Side-chain edits to a helical minibinder against a bacterial cupin

The target is a bacterial cupin, a protein from a family built around a small β-barrel. Its site is a patch of strands and adjoining loops, which a 70-residue minibinder meets with two helices. All structures here are modelled, and every effect on binding is a prediction rather than a measurement.

Target sequence: MKTRRFFVKSEDVETLAFKWGSFKVTCSPEVNGASGFSAGIVEMQPDGGHDRHNHPGAEEIIYVLAGEGEQMVEDEDGNPVVSAVTAGCTIYVPESRYHYTVNTGKEPMRVFVVYSPAGSERELRKLPDCRIVPAGPAAR

Starting binder sequence: MKEELEKLKEELKEIPRALRLAPSFFQKYLEERFGDNEFAKEVWEEYNDGIKKIVRPLRKIIFAIEDLIK

In silico complex, binder last:
Amino acid sequence: MKTRRFFVKSEDVETLAFKWGSFKVTCSPEVNGASGFSAGIVEMQPDGGHDRHNHPGAEEIIYVLAGEGEQMVEDEDGNPVVSAVTAGCTIYVPESRYHYTVNTGKEPMRVFVVYSPAGSERELRKLPDCRIVPAGPAAR
Amino acid sequence: MKEELEKLKEELKEIPRALRLAPSFFQKYLEERFGDNEFAKEVWEEYNDGIKKIVRPLRKIIFAIEDLIK
């Protein structure tokens, strides 16, 4: 019980499944009582990813855990800035800035995301193609 | 030969990169012109899907060149 407040395992949380991949929220007010930010793991299939979007009022950090991709972030003038990204890369998305990530590799791409403040992770549940897979040990 | 293939690979990567930007520019245009319009969103999704169908085989060609470099 107390361990899940501080240490959250993949099987402890539900999976938001999409055609392009999946999202597991592992830190949030709902998951473990975090108050200032939320975080989770996104997995993207080859050529998959979240199309251009923003998070009104929130900053985002994206850290590449595995795989390779391309990241776009729009600058202050709305012009796209694009870079190849690989494991070990930190991506900063300023507040409300439009961006996308796409997996350009042969294997699944995994990233750790942090939103500050918390809340942006709730919008993914509202997407029409979101399918909820309950938490459980088979979800490895 | 290896250096020439590396240069070709890097040049080819620019094409899918540019193609993936096109839906973003189109999305901005549609949003500015029509706002939150369901038909415009459907048009954009069809366009975006079309772009992905072009990008996928291009990426496979790039992967094949990478295998040749090894």
């Amino acid at each position: 019980m107390k361990t899940r407040r501080f240490f959250v395992k993949s099987e402890d949380v539900e999976t938001l499944a999409f055609k392009w991949g999946s999202f597991k929220v592992t830190c949030s007010p709902e998951v473990n009582g975090a108050s200032g930010f939320s975080a989770g793991i996104v997995e993207m299939q080859p050529d998959g990813g979240h199309d251009r979007h923003n998070h009104p009022g929130a900053e985002e950090i994206i850290y590449v855990l595995a795989g390779e991709g391309e990241q776009m972030v729009e600058d202050e003038d709305g012009n796209p800035v694009v870079s190849a990204v690989t494991a070990g890369c930190t991506i900063y998305v300023p507040e409300s800035r439009y961006h996308y990530t796409v997996n350009t590799g042969k294997e699944p791409m995994r990233v750790f995301v942090v939103y500050s403040p918390a809340g942006s992770e709730r919008e993914l549940r509202k997407l029409p193609d979101c399918r909820i897979v309950p938490a459980g040990p088979a979800a490895r | 030969m290896k250096e020439e293939l590396e240069k070709l690979k890097e040049e080819l990567k620019e094409i899918p990169r540019a193609l993936r930007l096109a839906p973003s520019f189109f999305q901005k245009y549609l949003e500015e012109r029509f706002g939150d319009n369901e038909f415009a969103k459907e048009v954009w999704e069809e366009y975006n899907d079309g772009i992905k169908k072009i990008v996928r085989p291009l990426r496979k060609i790039i992967f094949a060149i990478e295998d040749l470099i090894k």

The binder's first helix lies over target Pro80, Val82, Tyr100 and Val102, flanked by Glu70 and Arg52. Its second helix runs past target Asp51, Asp47 and the loop from Thr104 to Lys106. Edits always refer to the binder, and each variant is made from and compared with the current lead, initially the starting design.

(1) Lys28→Leu + Arg56→Tyr. Lys28 hydrogen-bonds to the target's Gly78 backbone, close to the like-charged Arg52, while Arg56 forms a salt bridge with target Asp47. The modelled interface deteriorates sharply. Leu28 only grazes Arg52, and Tyr56 rests against Asp47 without a charge to pair. Losing both polar links probably outweighs any relief from repulsion.

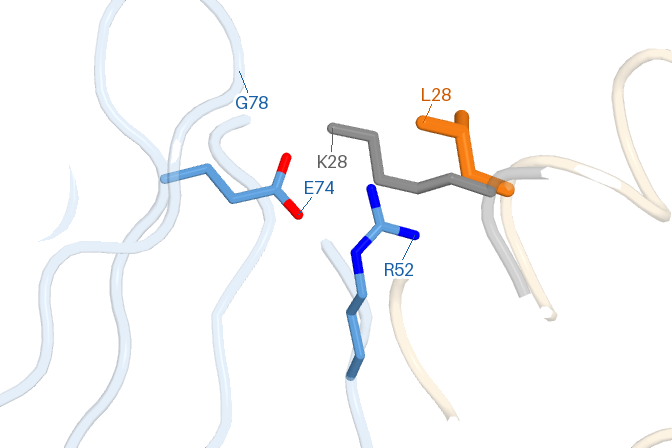
Lys28→Leu beside target Arg52, Glu74 and Gly78, with the old side chain gray, the new one orange and target residues blue. The close-ups each come from a single predicted structure, whose polar contacts are dashed; the text counts only contacts that most of the models share.

(2) Gln27→Trp + Arg56→Glu. Gln27 hydrogen-bonds to target Arg52, and Arg56 pairs with target Asp47. This variant is a poorer predicted binder. Neither replacement makes much contact, and binder Glu31 and Trp44 lose their contacts too. Placing a carboxylate near Asp47 plausibly adds repulsion.

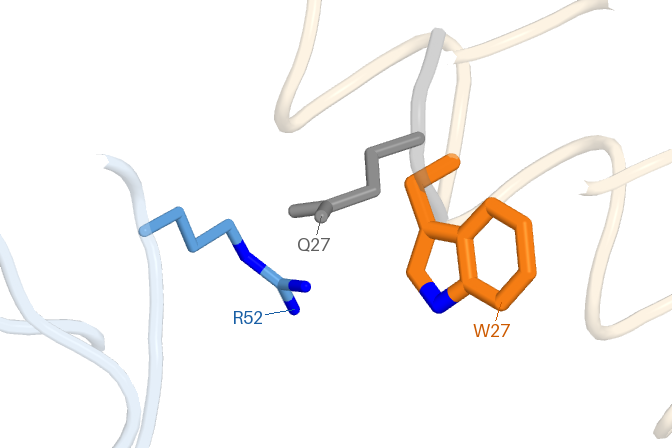
Gln27→Trp beside target Arg52.

(3) Arg17→Asn + Leu21→Ile. Arg17 bridges to target Glu70 and lies against Val82; Leu21 covers target Pro80, Val82 and Tyr100. The variant underperforms badly in silico and cannot be placed reliably on the target. Asparagine lacks arginine's reach and charge, and isoleucine branches closer to the backbone than leucine, so either could disturb the fit.

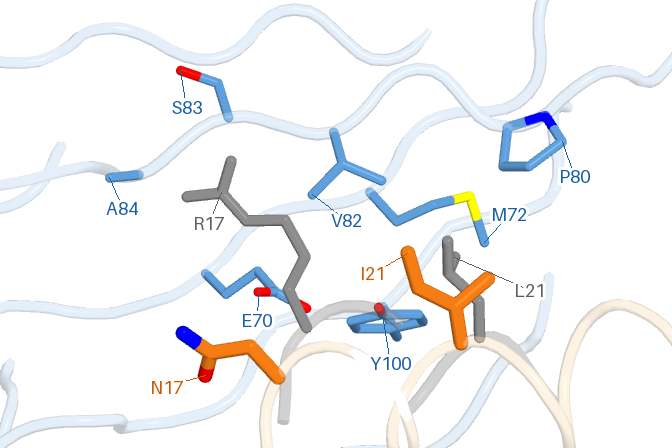
Leu21→Ile and Arg17→Asn near target Glu70, Pro80, Val82 and Tyr100.

(4) Ser24→Lys + Val55→Ala + Arg59→Ser. Ser24 sits against target Arg52, Val55 brushes Asp47, and Arg59 pairs with Asp47 while touching Thr104. The result is a much poorer predicted binder, with no dependable binding position. Likely costs are a long, positive side chain beside Arg52 and the removal of a salt bridge.

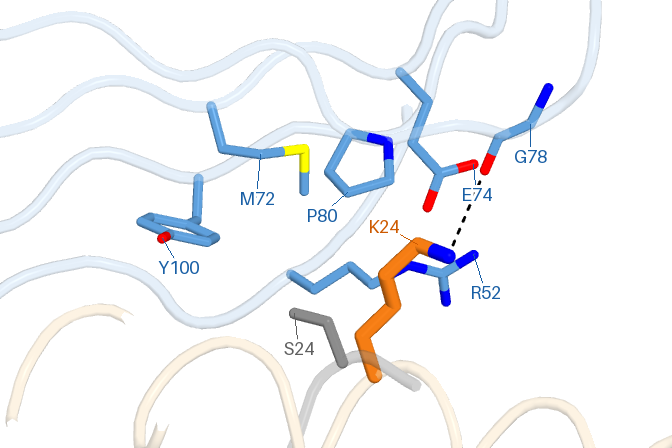
Ser24→Lys among target Arg52, Met72, Pro80 and Tyr100.

(5) Arg20→Met + Ser24→Val. Arg20 lies on target Val102, and Ser24 on target Arg52. The modelled interface improves, and this variant becomes the current lead. Met20 reaches both Tyr100 and Val102, while Val24 contacts Met72 and Tyr100 as well as Arg52. Binder Leu21 gives up Tyr100, and Phe63 gains Thr104. Together, the two nonpolar side chains probably cover this hydrophobic patch more fully.

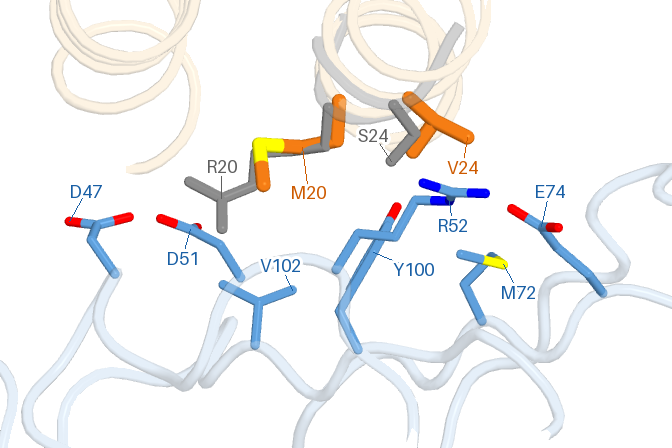
Ser24→Val and Arg20→Met near target Arg52, Met72, Tyr100 and Val102.

(6) Glu31→Gln + Lys52→Asn. Glu31 forms a salt bridge with the target's Arg52, and the binder's Lys52 forms one with target Asp51. The variant underperforms in silico. Gln31 retains a hydrogen bond to Arg52, but Asn52 has no stable partner, suggesting that neutral amides substitute poorly for this pair of charges.

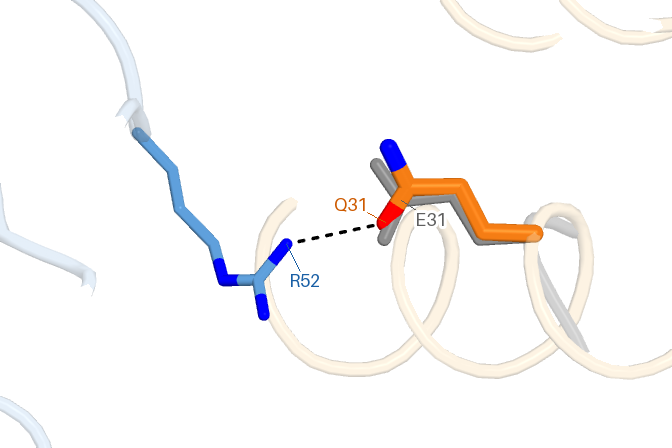
Glu31→Gln beside target Arg52.

(7) Lys13→His + Lys28→Gly + Arg56→His. Lys13 skims target Glu70. In the current lead, Lys28 bridges to target Glu74, bonds to the Gly78 backbone and touches Arg52, while Arg56 simply rests on Asp47. Predicted binding is far poorer. His56 still meets Asp47, but His13 and Gly28 make no lasting contact. Glycine removes the polar links and may also loosen the helix.

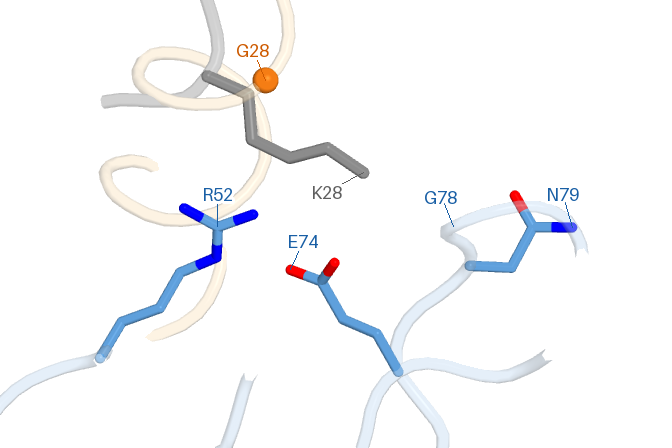
Lys28→Gly near target Arg52, Glu74 and Gly78.

(8) Val24→Phe + Asn48→Glu. Val24 nestles among target Arg52, Met72 and Tyr100, and Asn48 hydrogen-bonds to target Asp51. The modelled interface deteriorates severely, leaving the binder's placement uncertain. The ring may be too large for valine's space, and glutamate would set one acid against another.

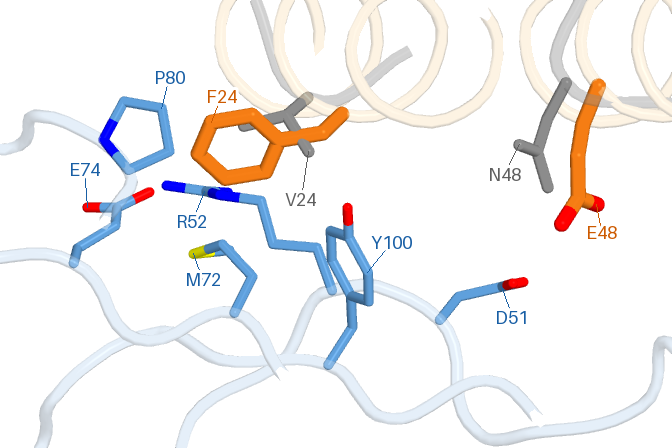
Val24→Phe and Asn48→Glu near target Asp51, Arg52, Met72 and Tyr100.

(9) Met20→Leu + Leu21→Asp + Lys52→Arg. Met20 covers target Tyr100 and Val102, Leu21 covers Pro80 and Val82, and binder Lys52 pairs with target Asp51. This is a far poorer predicted binder, and no convincing complex emerges. Burying aspartate against nonpolar residues is the likeliest cause, although the two conservative edits may contribute.

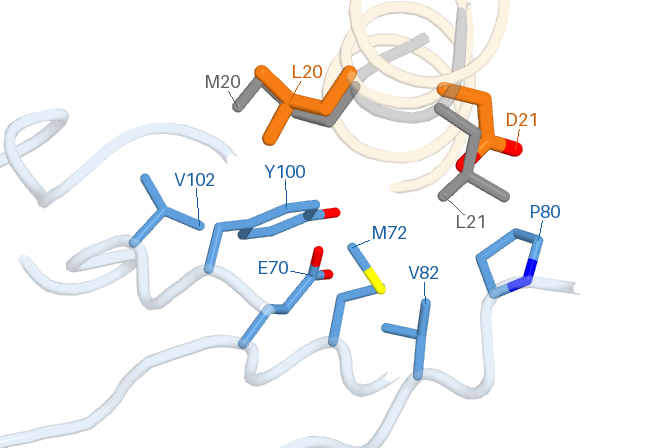
Leu21→Asp and Met20→Leu over target Pro80, Val82, Tyr100 and Val102.

(10) Gln27→Glu + Glu66→Trp. Gln27 hydrogen-bonds to target Arg52, while Glu66 lies just within reach of target Lys106. The variant underperforms in silico. Glu27 gains a salt bridge with Arg52, but Trp66 finds no partner and binder Phe63 loses Thr104. Weaker attraction near Lys106 may offset the new bridge, though the contacts do not settle this.

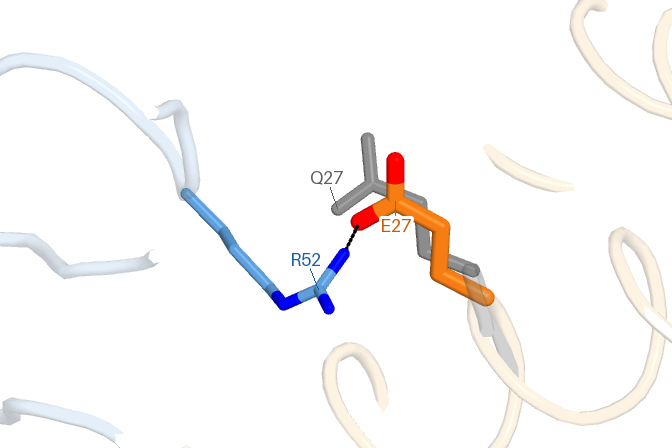
Gln27→Glu beside target Arg52.

(11) Val24→Trp + Arg59→Tyr. Val24 contacts target Arg52, Met72 and Tyr100; Arg59 bridges to target Asp47 and touches Thr104. Predicted binding falls steeply, and the binder has no well-defined position. As with phenylalanine, crowding at position 24 is plausible, but the lost salt bridge could matter as much.

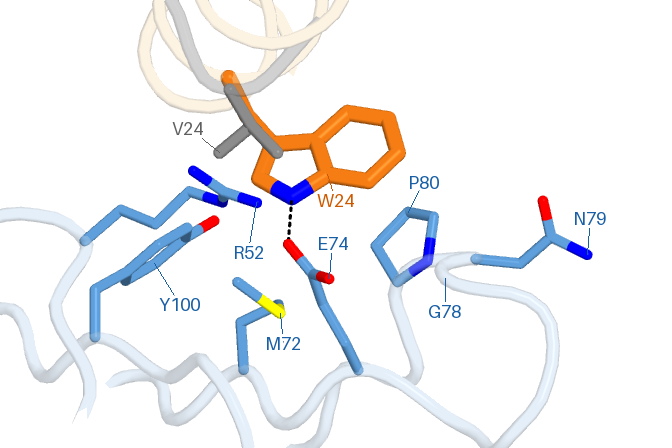
Val24→Trp among target Arg52, Met72, Pro80 and Tyr100.

(12) Met20→Glu + Leu21→Phe + Lys52→Glu. Met20 and Leu21 cover the target's hydrophobic patch, and binder Lys52 pairs with target Asp51. The variant underperforms by a wide margin in silico, without a trustworthy docked structure. One glutamate would face nonpolar surface and the other an acid, while phenylalanine may overfill leucine's place.

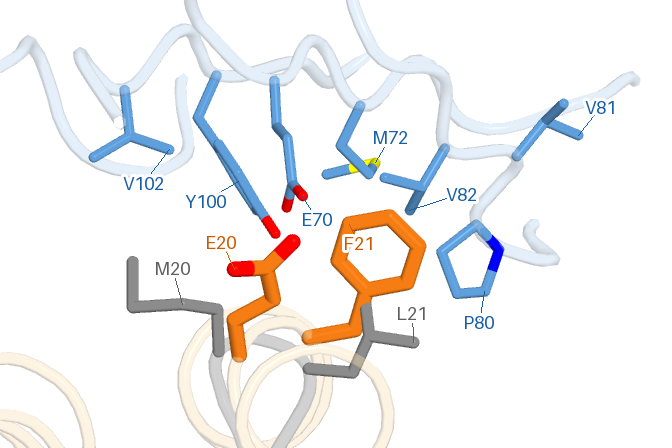
Leu21→Phe and Met20→Glu, laid onto the earlier design's pose, near target Pro80, Val82, Tyr100 and Val102.

(13) Lys28→Gln + Glu32→Lys. Lys28 engages target Glu74 and the Gly78 backbone but lies close to Arg52; Glu32 has no regular target contact. The variant is a better predicted binder and becomes the current lead. Gln28 hydrogen-bonds to both Glu74 and Gly78, probably preserving the polar links without repelling Arg52. Lys32 stays clear of the target, though an indirect contribution remains possible.

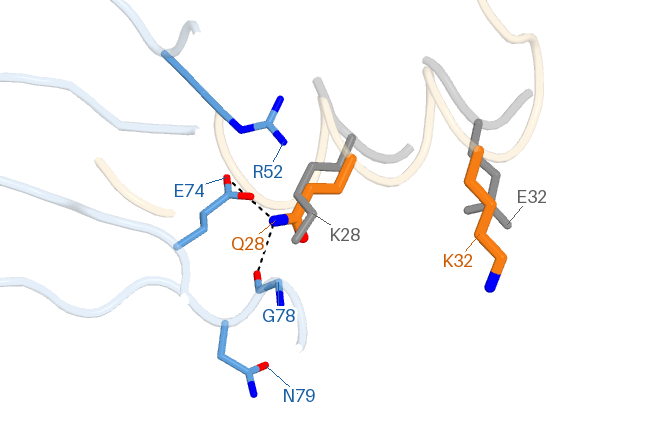
Lys28→Gln and Glu32→Lys near target Arg52, Glu74 and Gly78.

(14) Arg17→Thr + Trp44→Phe + Phe63→His. Arg17 pairs with target Glu70 and touches Val82, Trp44 rests on Asp51, and Phe63 lies along the Thr104–Lys106 loop. The modelled interface holds about level, and the current lead stands. Thr17 hydrogen-bonds to Glu70, Phe44 loses contact, and His63 bonds to the Thr104 backbone while lying against Gly105 and Lys106. Gains and losses may cancel.

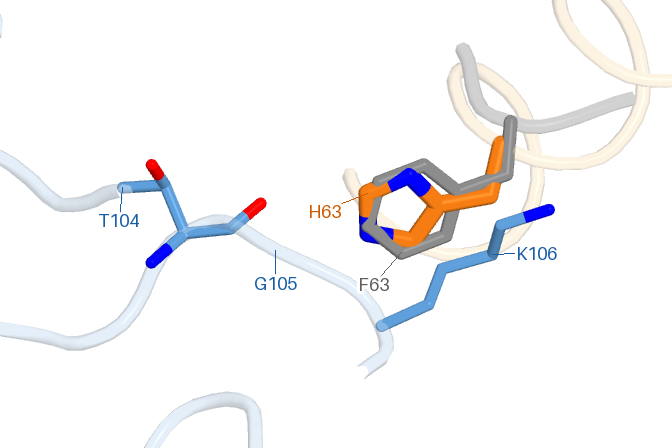
Phe63→His against target Thr104, Gly105 and Lys106.

(15) Gln28→His + Glu31→Asp + Phe63→Thr. Gln28 bonds to target Glu74 and Gly78, Glu31 bridges to target Arg52, and Phe63 spans the target loop. The modelled interface deteriorates greatly. His28 keeps both hydrogen bonds, but Asp31 scarcely reaches Arg52 and Thr63 meets only Lys106. Binder Met20, Val24 and Trp44 also shed contacts. The two shortened side chains are the more likely causes.

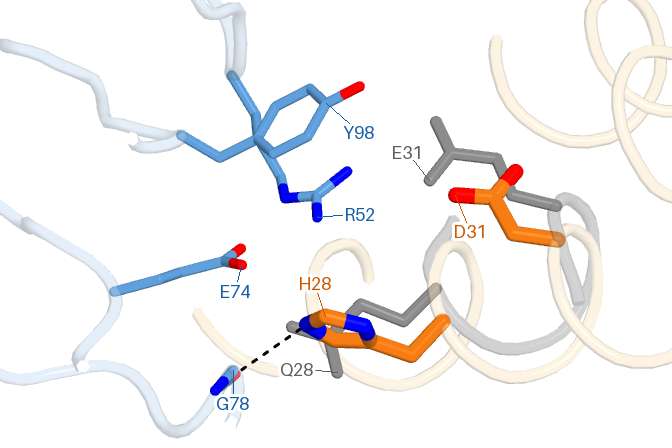
Gln28→His and Glu31→Asp near target Arg52, Glu74 and Gly78.

(16) Asn48→Ser + Phe63→Ile. Asn48 hydrogen-bonds to target Asp51, and Phe63 covers target Thr104, Gly105 and Lys106. A poorer predicted binder results. Ser48 appears too short to reach Asp51, and Ile63 retains only Lys106, suggesting that a flat ring fits the loop better. Target Val102 also trades binder Met20 for Arg59.

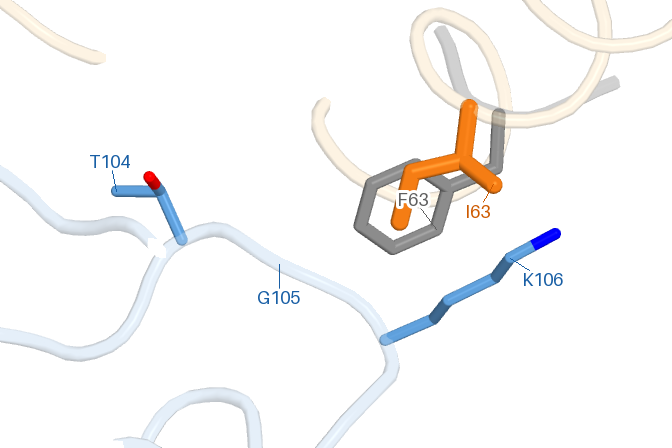
Phe63→Ile against target Thr104, Gly105 and Lys106.

(17) Glu31→Lys + Phe63→Gln. Glu31 pairs with target Arg52, while Phe63 lies on the target loop. The variant underperforms in silico. Lys31 makes no contact, as expected of a positive charge facing arginine, and binder Met20 loses Val102. Gln63 bonds to the Thr104 backbone and touches Lys106 but misses Gly105, so the bond apparently cannot cover the losses.

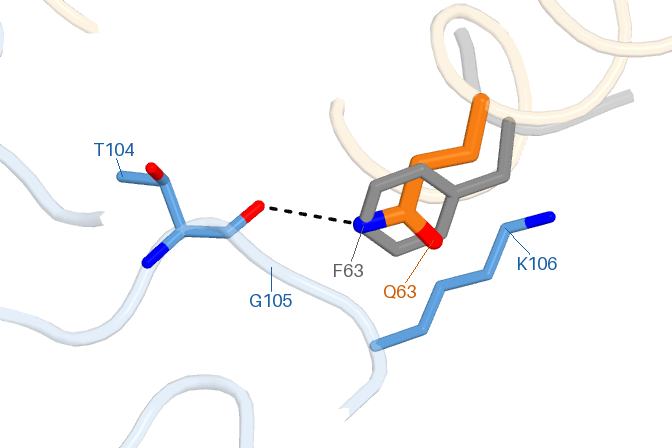
Phe63→Gln against target Thr104, Gly105 and Lys106.

(18) Val24→Ser + Gln28→Lys + Phe63→His. Val24 contacts target Arg52, Met72 and Tyr100, Gln28 bonds to Glu74 and Gly78, and Phe63 covers the loop. The modelled interface deteriorates. Ser24 hardly meets those neighbours, Lys28 keeps Gly78 but exchanges Glu74 for Arg52, and binder Met20 loses Tyr100. His63 behaves as in variant 14, so the two reversions probably account for the decline.

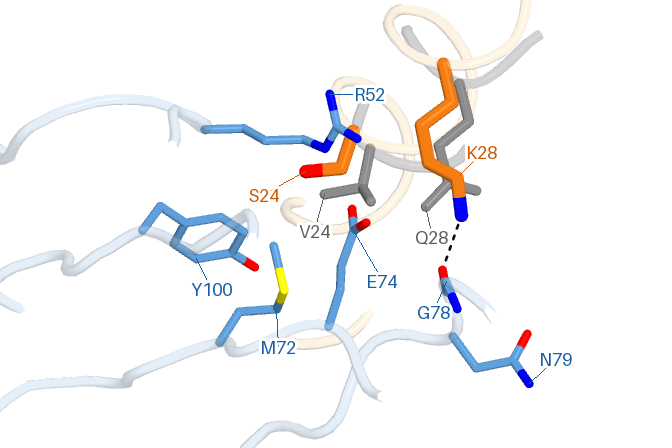
Gln28→Lys and Val24→Ser near target Arg52, Met72, Glu74, Gly78 and Tyr100.

(19) Lys7→Glu + Arg56→Lys + Phe63→His. Lys7 has no persistent target contact, Arg56 now only grazes target Asp47, and Phe63 covers the loop. The variant outperforms the current lead in silico and replaces it. Glu7 remains off the interface, Lys56 settles against Asp47, and His63 adds the Thr104 backbone bond while keeping Gly105 and Lys106. Both new contacts plausibly help, but neither is tested alone.

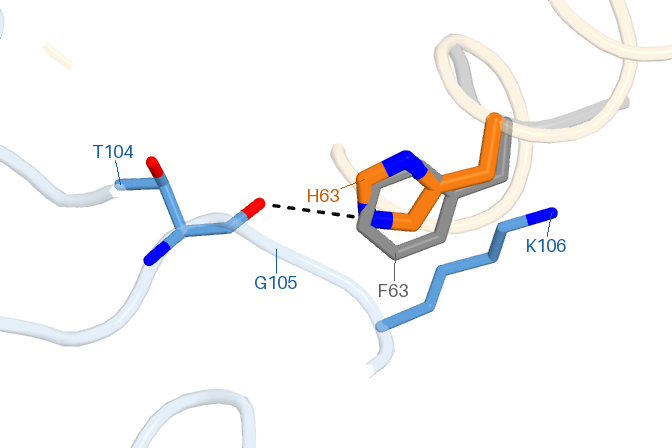
Phe63→His against target Thr104, Gly105 and Lys106.

Variant 19 is the best design overall, with a confidently modelled interface and far better predicted binding than the start. It carries Lys7→Glu + Arg20→Met + Ser24→Val + Lys28→Gln + Glu32→Lys + Arg56→Lys + Phe63→His.

Final binder sequence: MKEELEELKEELKEIPRALMLAPVFFQQYLEKRFGDNEFAKEVWEEYNDGIKKIVKPLRKIIHAIEDLIK

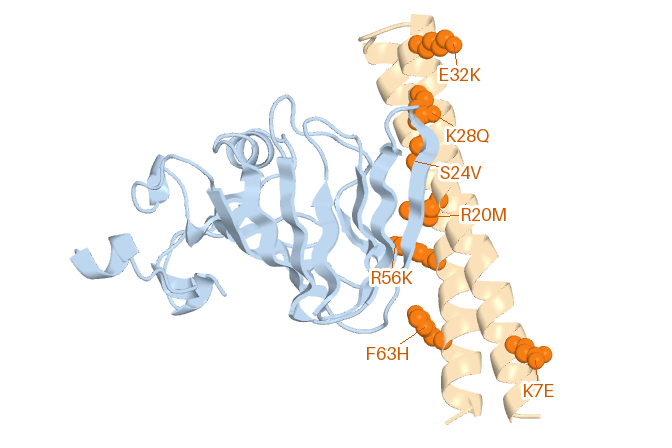
The final complex, with the target pale blue, the binder pale orange and side chains that differ from the start shown as orange spheres.

Because every variant combines edits, preferences at individual positions remain inferences. On the first helix, the predictions favor nonpolar side chains of moderate size: Met20, Leu21 and Val24 over target Met72, Pro80, Val82, Tyr100 and Val102, with Phe25 also on Pro80. Around these they favor a neutral Gln28 bonding to target Glu74 and the Gly78 backbone, and Gln27 and a full-length acid, Glu31, facing target Arg52. Arg17 pairs with target Glu70, although threonine appears tolerable there.

On the second helix, the predictions favor hydrogen-bond donors and positive charges opposite the target's acids: Asn48 and Lys52 for Asp51, and Lys56 and Arg59 for Asp47. The target's Thr104–Lys106 loop appears to suit a flat ring at position 63, particularly histidine with its backbone bond, while binder Asp67 pairs with Lys106. The models argue against acids on the hydrophobic patch or facing Asp47 and Asp51, positive charges beside target Arg52, aromatic bulk at position 24, and shortened side chains that no longer reach their polar partners.